Substitutions in an antibody Fv against a Burkholderiaceae protein

The target is a muconolactone isomerase domain-containing protein from Burkholderiaceae, possibly just one domain of it: MQFLVLVSRTTPAPQDPPTATEREAESELIRHLYLEGIVRQIWLRGDGGAAILAESGDAQSLVEAFSALPLVKSGFLQAPQVIALKPYSGFGPRTGG

The starting Fv, with heavy (HC) and light (LC) chains each numbered sequentially: VH: EVQLVQSGAEVKKPGSSVKVSCKASGGTFNKHTFSWVRQAPGQGLEWMGVISFLYGRINYAQKFQGRVTITADESTSTAYMELSSLRSEDTAVYYCARGLGNFIKFAYWGQGTLVTVSS VL: NFMLTQPHSVSESPGKTVTISCTRSSGRMRPGFLQWYQQRPGSAPTTVIYEANKRPSGVPDRFSGSIDSSSNSASLTISGLKTEDEADYYCQSFSVAKWIAVFGGGTKLTVL

This is the structural model for those sequences.
Amino acid sequence: MQFLVLVSRTTPAPQDPPTATEREAESELIRHLYLEGIVRQIWLRGDGGAAILAESGDAQSLVEAFSALPLVKSGFLQAPQVIALKPYSGFGPRTGG
Amino acid sequence: EVQLVQSGAEVKKPGSSVKVSCKASGGTFNKHTFSWVRQAPGQGLEWMGVISFLYGRINYAQKFQGRVTITADESTSTAYMELSSLRSEDTAVYYCARGLGNFIKFAYWGQGTLVTVSS
Amino acid sequence: NFMLTQPHSVSESPGKTVTISCTRSSGRMRPGFLQWYQQRPGSAPTTVIYEANKRPSGVPDRFSGSIDSSSNSASLTISGLKTEDEADYYCQSFSVAKWIAVFGGGTKLTVL
Repeated sequence: MQFLVLVSRTTPAPQDPPTATEREAESELIRHLYLEGIVRQIWLRGDGGAAILAESGDAQSLVEAFSALPLVKSGFLQAPQVIALKPYSGFGPRTGG
Repeated sequence: EVQLVQSGAEVKKPGSSVKVSCKASGGTFNKHTFSWVRQAPGQGLEWMGVISFLYGRINYAQKFQGRVTITADESTSTAYMELSSLRSEDTAVYYCARGLGNFIKFAYWGQGTLVTVSS
Repeated sequence: NFMLTQPHSVSESPGKTVTISCTRSSGRMRPGFLQWYQQRPGSAPTTVIYEANKRPSGVPDRFSGSIDSSSNSASLTISGLKTEDEADYYCQSFSVAKWIAVFGGGTKLTVL
């Protein structure tokens, strides 16, 4: 099942910037979620944060996984928003519908 | 050199609790994950749970959910596993294991702690 | 969750090559998530392969690992088999999304 995961910048930003250790751990977690097949694609948003196409059996496991991001835990990013996706049916065979 | 030294063998009665310690030396304690793995006599390895400091995650195998608690003390570089409501089936050697970096791929193992549950 | 299945036992003569399989029940077997451990009788496990095919320092190069995507399985291969290789071998994998780990049932290697 596919989900859109949105991670937004906190405004105003926390006073201390993310540490190098936090940034590396952030990247390593995302890399492993990508290698595991959970993250299918990730984009940096123009307004700060990320948009993620994710694949999972349920939304709750995604909330838990992305809430563990060091920048989410430290407050530089807000709690993840997880939105279930359905296939767009408008390209299907034409019938009564 | 990384070493994981566990507390000594214990004999427990059914219904009681046990807390096993695992002292880590020769590395940065708070940059790694620690798992607990047990092995009943003549049986295979069974993962019990993990603690990660960097990601702030603690998780347990479903079989032990509600009976196991994994904690750590950074000041002493020691991880702990507490198992409650002990039964004879909990008789096993309990291992701590340190992950590679912050994930669950073990690089180092403790020597094991035998816990015997008998009346 | 998923299961890892190994044969209960394998045997081979000294100097020969043995292969131990590990098959994943659901989800794709991925190289970055698969480990092999050796356990001699009365001893703690030790890591012989991590991330499907990498050896920790001190592990002889006669130990190797691979993934077969078509069968959704991993293999541990021990060439130039020695009597000291007689041990139990476990595969293990994990999920970062769920923060869990799973061991295979173990394989007893006998060197005859």

All structures here are computed, and every effect on binding reflects a calculated interface score rather than a measurement.

1. What does HC p.Leu54Ile do in CDR-H2? Predicted binding is about the same, so the starting Fv remains the working design. Leucine rests against target Ala25, while isoleucine gives up that contact and forms a backbone hydrogen bond to target Lys73. HC Tyr55 and Arg57 also pick up hydrogen bonds, without a net benefit.

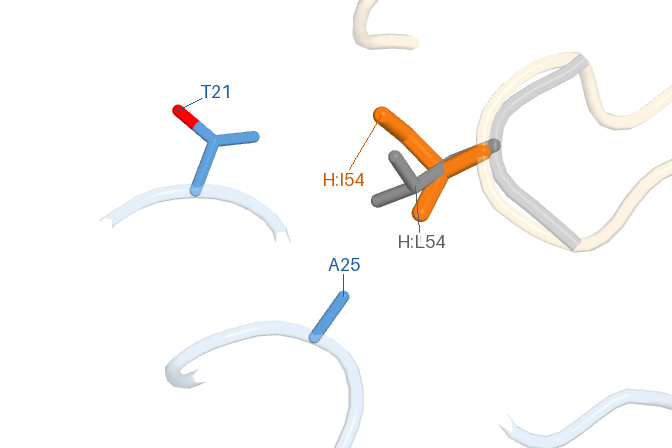
HC p.Leu54Ile, with the old side chain in gray, the new one in orange and target Thr21 and Ala25 in blue. Only one of the repeated predictions is pictured each time, with dashes for its possible hydrogen bonds; the text counts only contacts that most of the models share.

2. What if HC p.Leu54Ile comes with p.Gly56Glu and p.Arg57Tyr in CDR-H2 and p.Phe103Gly in CDR-H3? The combination is far inferior by the score. Glycine removes the ring that lies against target Glu28, Leu29 and His32, and HC Tyr57 loses arginine's contact with target Ala68. Uncovering that helical surface is a likely cost, although this round cannot separate the substitutions.

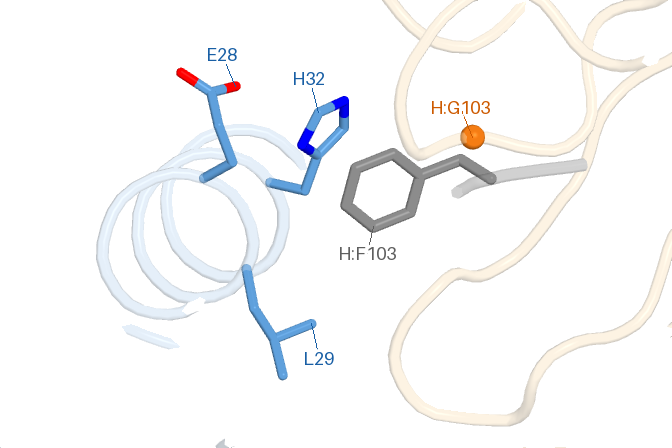
HC p.Phe103Gly beside target Glu28, Leu29 and His32.

3. How does HC p.Phe103Tyr fare alone? It is predicted to impair binding. Tyrosine hydrogen-bonds to target His32 and still leans on it, but leaves Glu28 and Leu29, while LC Phe33 loses its own contact with that histidine. Accommodating the hydroxyl seems to cost more in packing than the new bond repays.

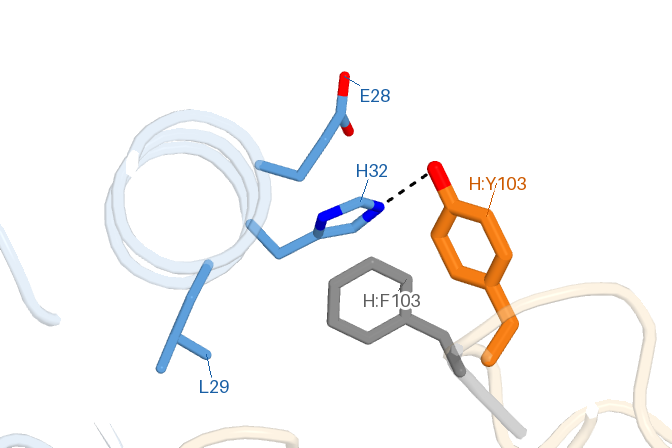
HC p.Phe103Tyr with target Glu28, Leu29 and His32.

4. What follows from HC p.Tyr55Asn in CDR-H2? Predicted binding is severely impaired. Tyrosine nestles against target Ala25, Leu29 and Pro70 and hydrogen-bonds to the Ala25 backbone. A short, polar asparagine probably cannot cover this nonpolar patch, but the variant cannot be placed reliably, so its contacts are unknown.

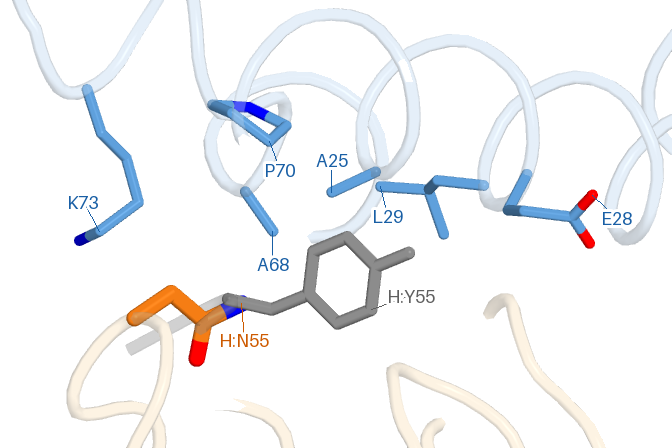
HC p.Tyr55Asn, laid onto the earlier design's pose, near target Ala25, Leu29 and Pro70.

5. What happens when HC p.Tyr55Phe joins LC p.Arg30Thr and p.Phe33Tyr in CDR-L1 and LC p.Ser95Phe in CDR-L3? By the score, this set is far inferior. HC Phe55 keeps the ring's packing but, lacking a hydroxyl, loses the bond to target Ala25. LC Thr30 drops arginine's hydrogen bonds to the backbone of target Leu35 and Glu36, and LC Phe95 replaces serine's bond to Glu36 with simple packing. LC Tyr33 gains hydrogen bonds to target His32. The lost polar contacts may outweigh the gains, though no single substitution can be blamed.

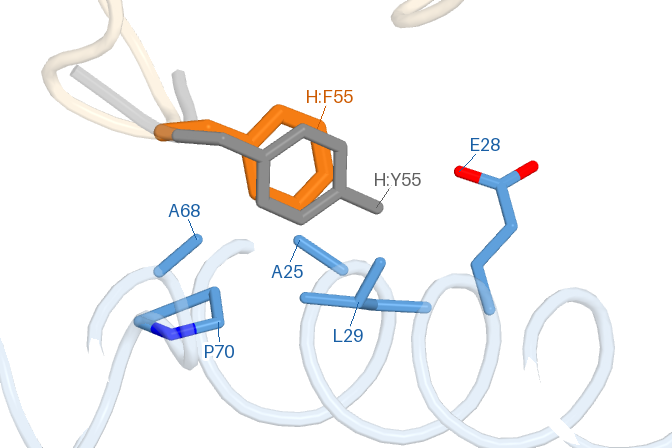
HC p.Tyr55Phe among target Ala25, Glu28, Leu29, Ala68 and Pro70.

6. How about HC p.Arg57Ile with LC p.Ser95Asn, p.Val96Met and p.Ala97Tyr? Together they are predicted to impair binding greatly. In the working design, this stretch of CDR-L3 holds target Glu36 through hydrogen bonds from serine and the loop backbone, and touches target His32, Leu33 and Ile38. Enlarging consecutive side chains might distort that arrangement, but there is no dependable model of the complex to confirm it.

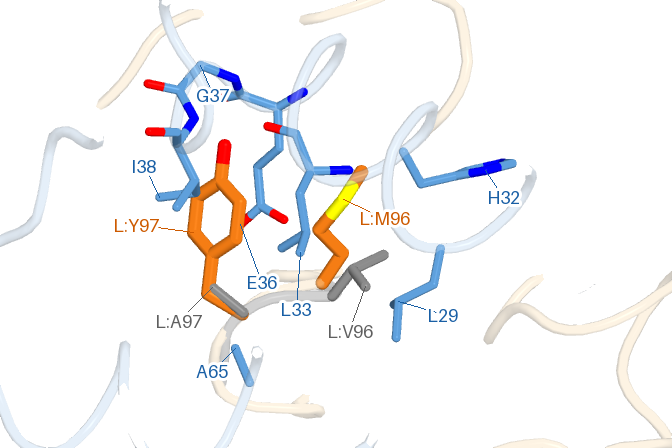
LC p.Ala97Tyr and p.Val96Met, overlaid on the earlier pose, near target His32, Leu33, Glu36 and Ile38.

7. What comes of HC p.Arg57Phe plus LC p.Phe33Lys, p.Ser95His and p.Ala97Phe? The variant is far inferior by the score, and its position on the target is uncertain. Lysine puts a flexible, charged chain where LC Phe33 covers target His32, Leu35 and Glu36, and the serine that bonds to Glu36 is gone. Either loss could matter, as could the new phenylalanines.

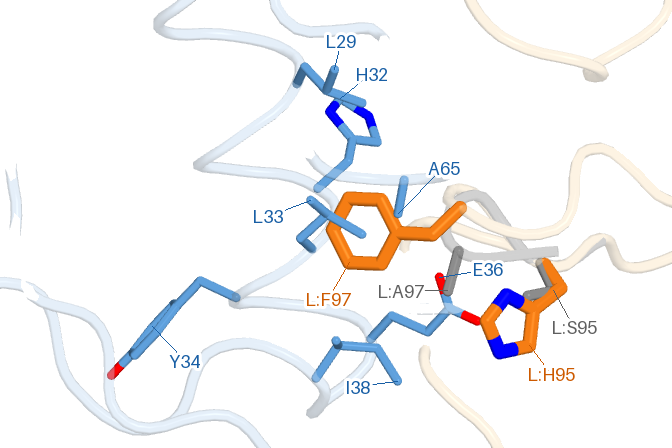
LC p.Ala97Phe and p.Ser95His, superimposed on the earlier pose, near target Leu33, Glu36 and Ile38.

8. Where do HC p.Leu54Tyr and p.Phe103Tyr lead alongside LC p.Phe33Ile and p.Ser95Asp? They are predicted to impair binding sharply, and no trustworthy pose emerges. HC Tyr103 is already unfavorable alone, LC Ile33 removes another ring from beside target His32, and LC Asp95 would bring a negative charge toward target Glu36. Their separate contributions are unresolved.

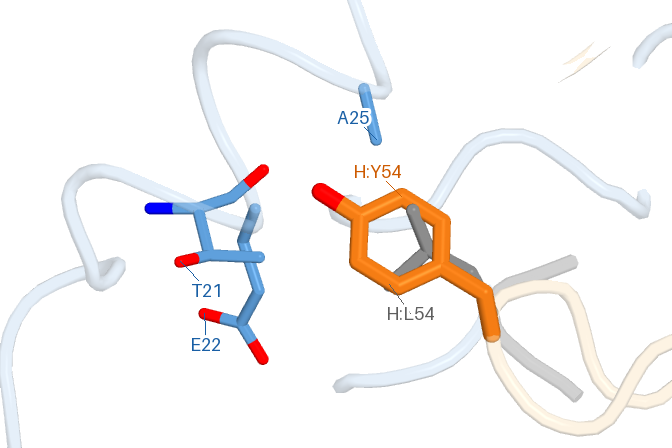
HC p.Leu54Tyr, placed on the earlier pose, beside target Thr21, Glu22 and Ala25.

9. What is the effect of LC p.Ala97Leu in CDR-L3? It is predicted to improve binding greatly, and it enters the working design. Leucine keeps alanine's backbone hydrogen bond to target Glu36 and its contact with Ile38, while reaching Ser61 and Leu62 on a target helix. LC Lys98 gains a salt bridge to target Asp58 and a hydrogen bond to Ser61, and HC Lys105 now bonds to target His32. The branched, nonpolar side chain appears to fill space that alanine leaves empty, without disturbing its neighbors' contacts.

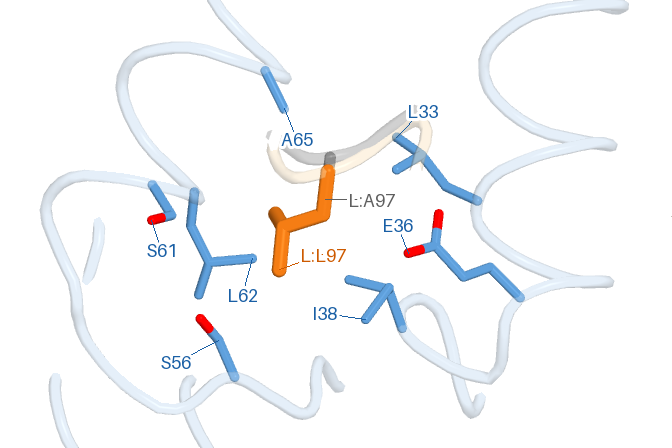
LC p.Ala97Leu with target Glu36, Ile38, Ser61 and Leu62.

10. How does this working design respond to HC p.Lys31Asn and p.His32Tyr in CDR-H1, with p.Phe53Leu and p.Leu54Met in CDR-H2? The score is essentially unchanged, and none is kept. Before and after, HC positions 31 and 53 only graze the target, and HC position 32 makes no lasting contact. HC Met54 still meets target Ala25 and adds a backbone bond to Lys73. This edge of the interface looks tolerant.

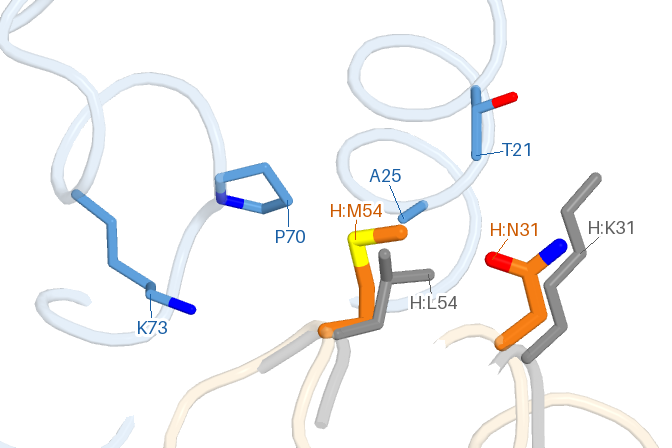
HC p.Leu54Met and p.Lys31Asn near target Thr21, Ala25, Pro70 and Lys73.

11. What about HC p.Tyr55Phe and p.Gly56Ser with LC p.Phe33Tyr and p.Ser95Tyr? Modelled binding is heavily impaired, and the variant has no reliable placement. As in round 5, HC position 55 loses the hydroxyl suited to bonding with target Ala25, and a bulky ring replaces the serine next to target Glu36. The repetition casts suspicion on both changes without isolating either.

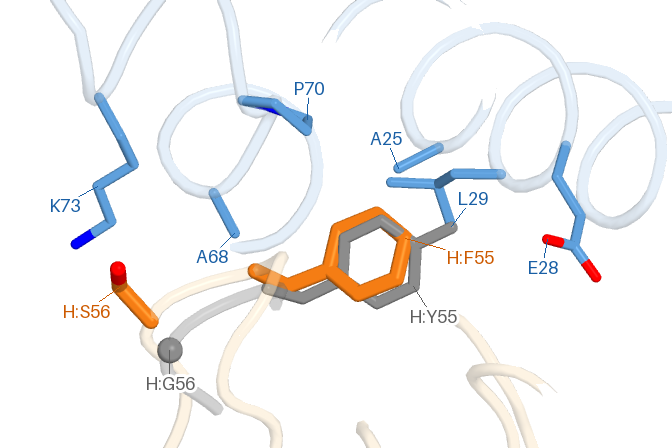
HC p.Tyr55Phe and p.Gly56Ser beside target Ala25, Leu29, Pro70 and Lys73.

12. What does LC p.Ser95Glu do by itself? It is far inferior to the working design by the score. Serine's small hydroxyl can donate a hydrogen bond to target Glu36, whereas glutamate is longer and shares that residue's negative charge. Crowding and repulsion are both plausible, though the modelled complex is too uncertain to show either.

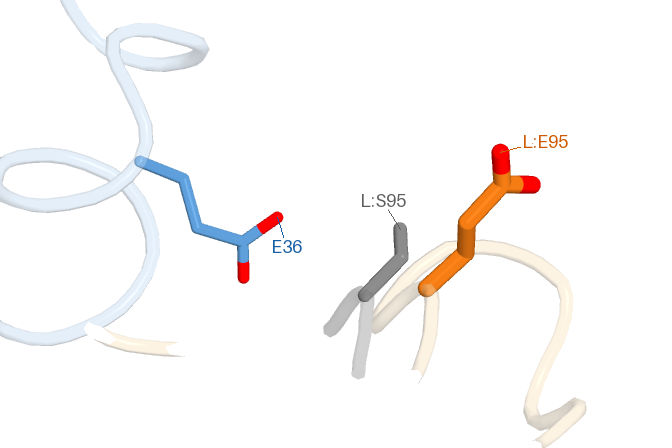
LC p.Ser95Glu next to target Glu36.

13. How does HC p.Leu54Ile behave now that LC Leu97 is present? Predicted binding again stays about level, and HC Leu54 is retained. This time isoleucine preserves the contact with target Ala25 while adding the backbone bond to Lys73. Leucine, isoleucine and methionine, all nonpolar and similar in size, seem nearly interchangeable here.

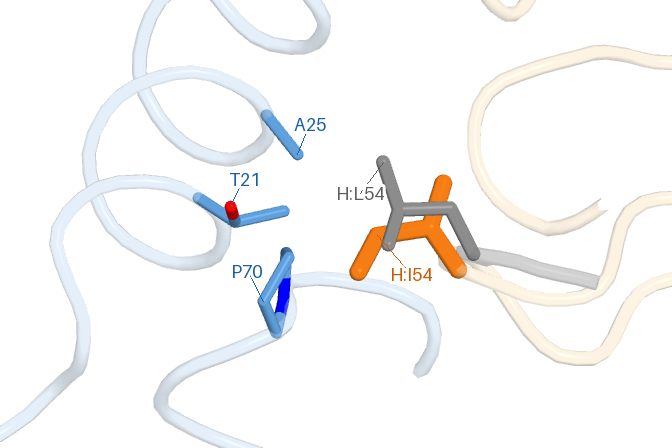
HC p.Leu54Ile with target Thr21, Ala25 and Pro70.

14. What results from adding a side chain in CDR-H2 through HC p.Gly56Gln? The score hardly moves, so glycine stays. Glutamine lies against target Lys73, which glycine only brushes. However, HC Arg57 loses touch with target Ala68, and LC Arg30 comes near the similarly charged target Arg40, so the effects may cancel.

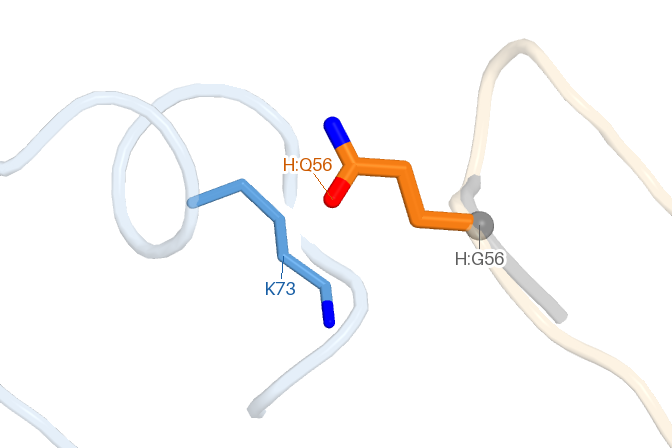
HC p.Gly56Gln beside target Lys73.

15. How does LC p.Leu97Tyr compare with the working design? It is predicted to impair binding, and leucine stays. Tyrosine keeps leucine's contacts, extends to target Leu33 and Ala65, and hydrogen-bonds to target Ser56 and the Leu62 backbone. Elsewhere, LC Arg30 lets go of target Glu36, and HC Lys105 loses its bond to target His32. The larger ring may shift the Fv enough that local gains are paid for across the interface.

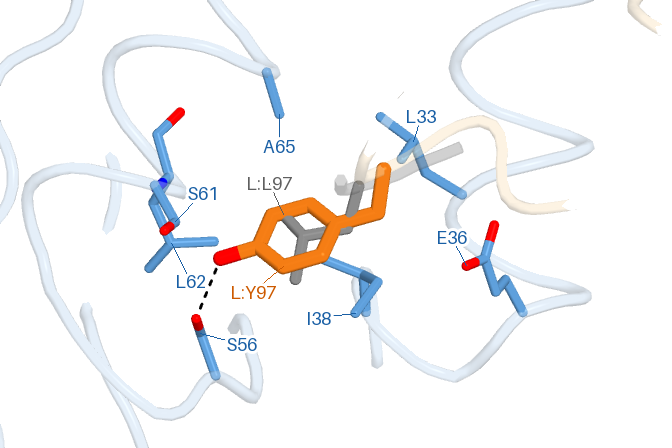
LC p.Leu97Tyr among target Leu33, Ile38, Ser56, Ser61, Leu62 and Ala65.

16. What do HC p.Gly101Asp, p.Asn102Gln and p.Ala107Met in CDR-H3 do together with LC p.Trp99Phe in CDR-L3? The set is superior by the score and is carried forward. None of these positions touches the target steadily, before or after. HC Tyr55 gains a hydrogen bond to the backbone of target Leu29, while LC Lys98 loses its bond to target Ser61. An effect on loop shape is possible, but the contacts neither explain the gain nor single out a substitution.

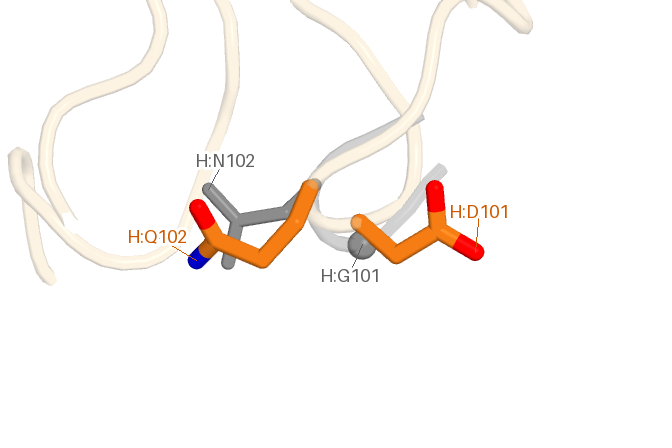
HC p.Gly101Asp and p.Asn102Gln, with no target residue close enough to be drawn.

The best design overall combines LC p.Ala97Leu and p.Trp99Phe with HC p.Gly101Asp, p.Asn102Gln and p.Ala107Met, and is far superior to the start by the score: VH: EVQLVQSGAEVKKPGSSVKVSCKASGGTFNKHTFSWVRQAPGQGLEWMGVISFLYGRINYAQKFQGRVTITADESTSTAYMELSSLRSEDTAVYYCARGLDQFIKFMYWGQGTLVTVSS VL: NFMLTQPHSVSESPGKTVTISCTRSSGRMRPGFLQWYQQRPGSAPTTVIYEANKRPSGVPDRFSGSIDSSSNSASLTISGLKTEDEADYYCQSFSVLKFIAVFGGGTKLTVL

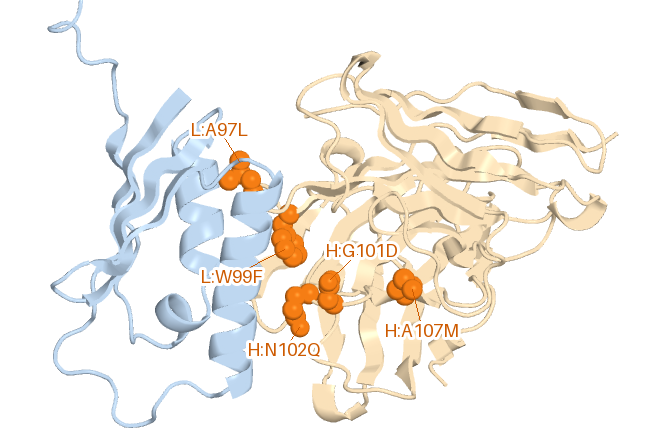
The whole final complex, with the target in pale blue, the binder in pale orange and side chains that differ from the start as orange spheres.

Against this target, the predictions favor aromatic rings along the helical surface from Ala25 to Glu36. HC Tyr55 supplies both packing and hydrogen bonds to the target backbone, and HC position 103 does better with phenylalanine than tyrosine. LC Phe33 covers target His32, Leu35 and Glu36, although it is never changed alone. Around target Glu36, the predictions favor a small hydrogen-bond donor, LC Ser95, supported by LC Arg30 and the backbone of LC Val96 and Leu97. At LC position 97 they favor a medium-sized nonpolar side chain reaching target Ile38, Ser61 and Leu62, with leucine ahead of both alanine and tyrosine. Alongside it, LC Lys98 pairs with target Asp58 and HC Lys105 with target His32.

The predictions argue against shrinking HC Tyr55 to asparagine, putting an acid at LC position 95, or replacing several central contact residues at once. Conservative changes at HC position 54 offer little, and extra contacts are no guarantee of a better score when established ones are lost. Once the central contacts are in place, CDR-H3 and CDR-L3 positions that do not touch the target are still worth exploring.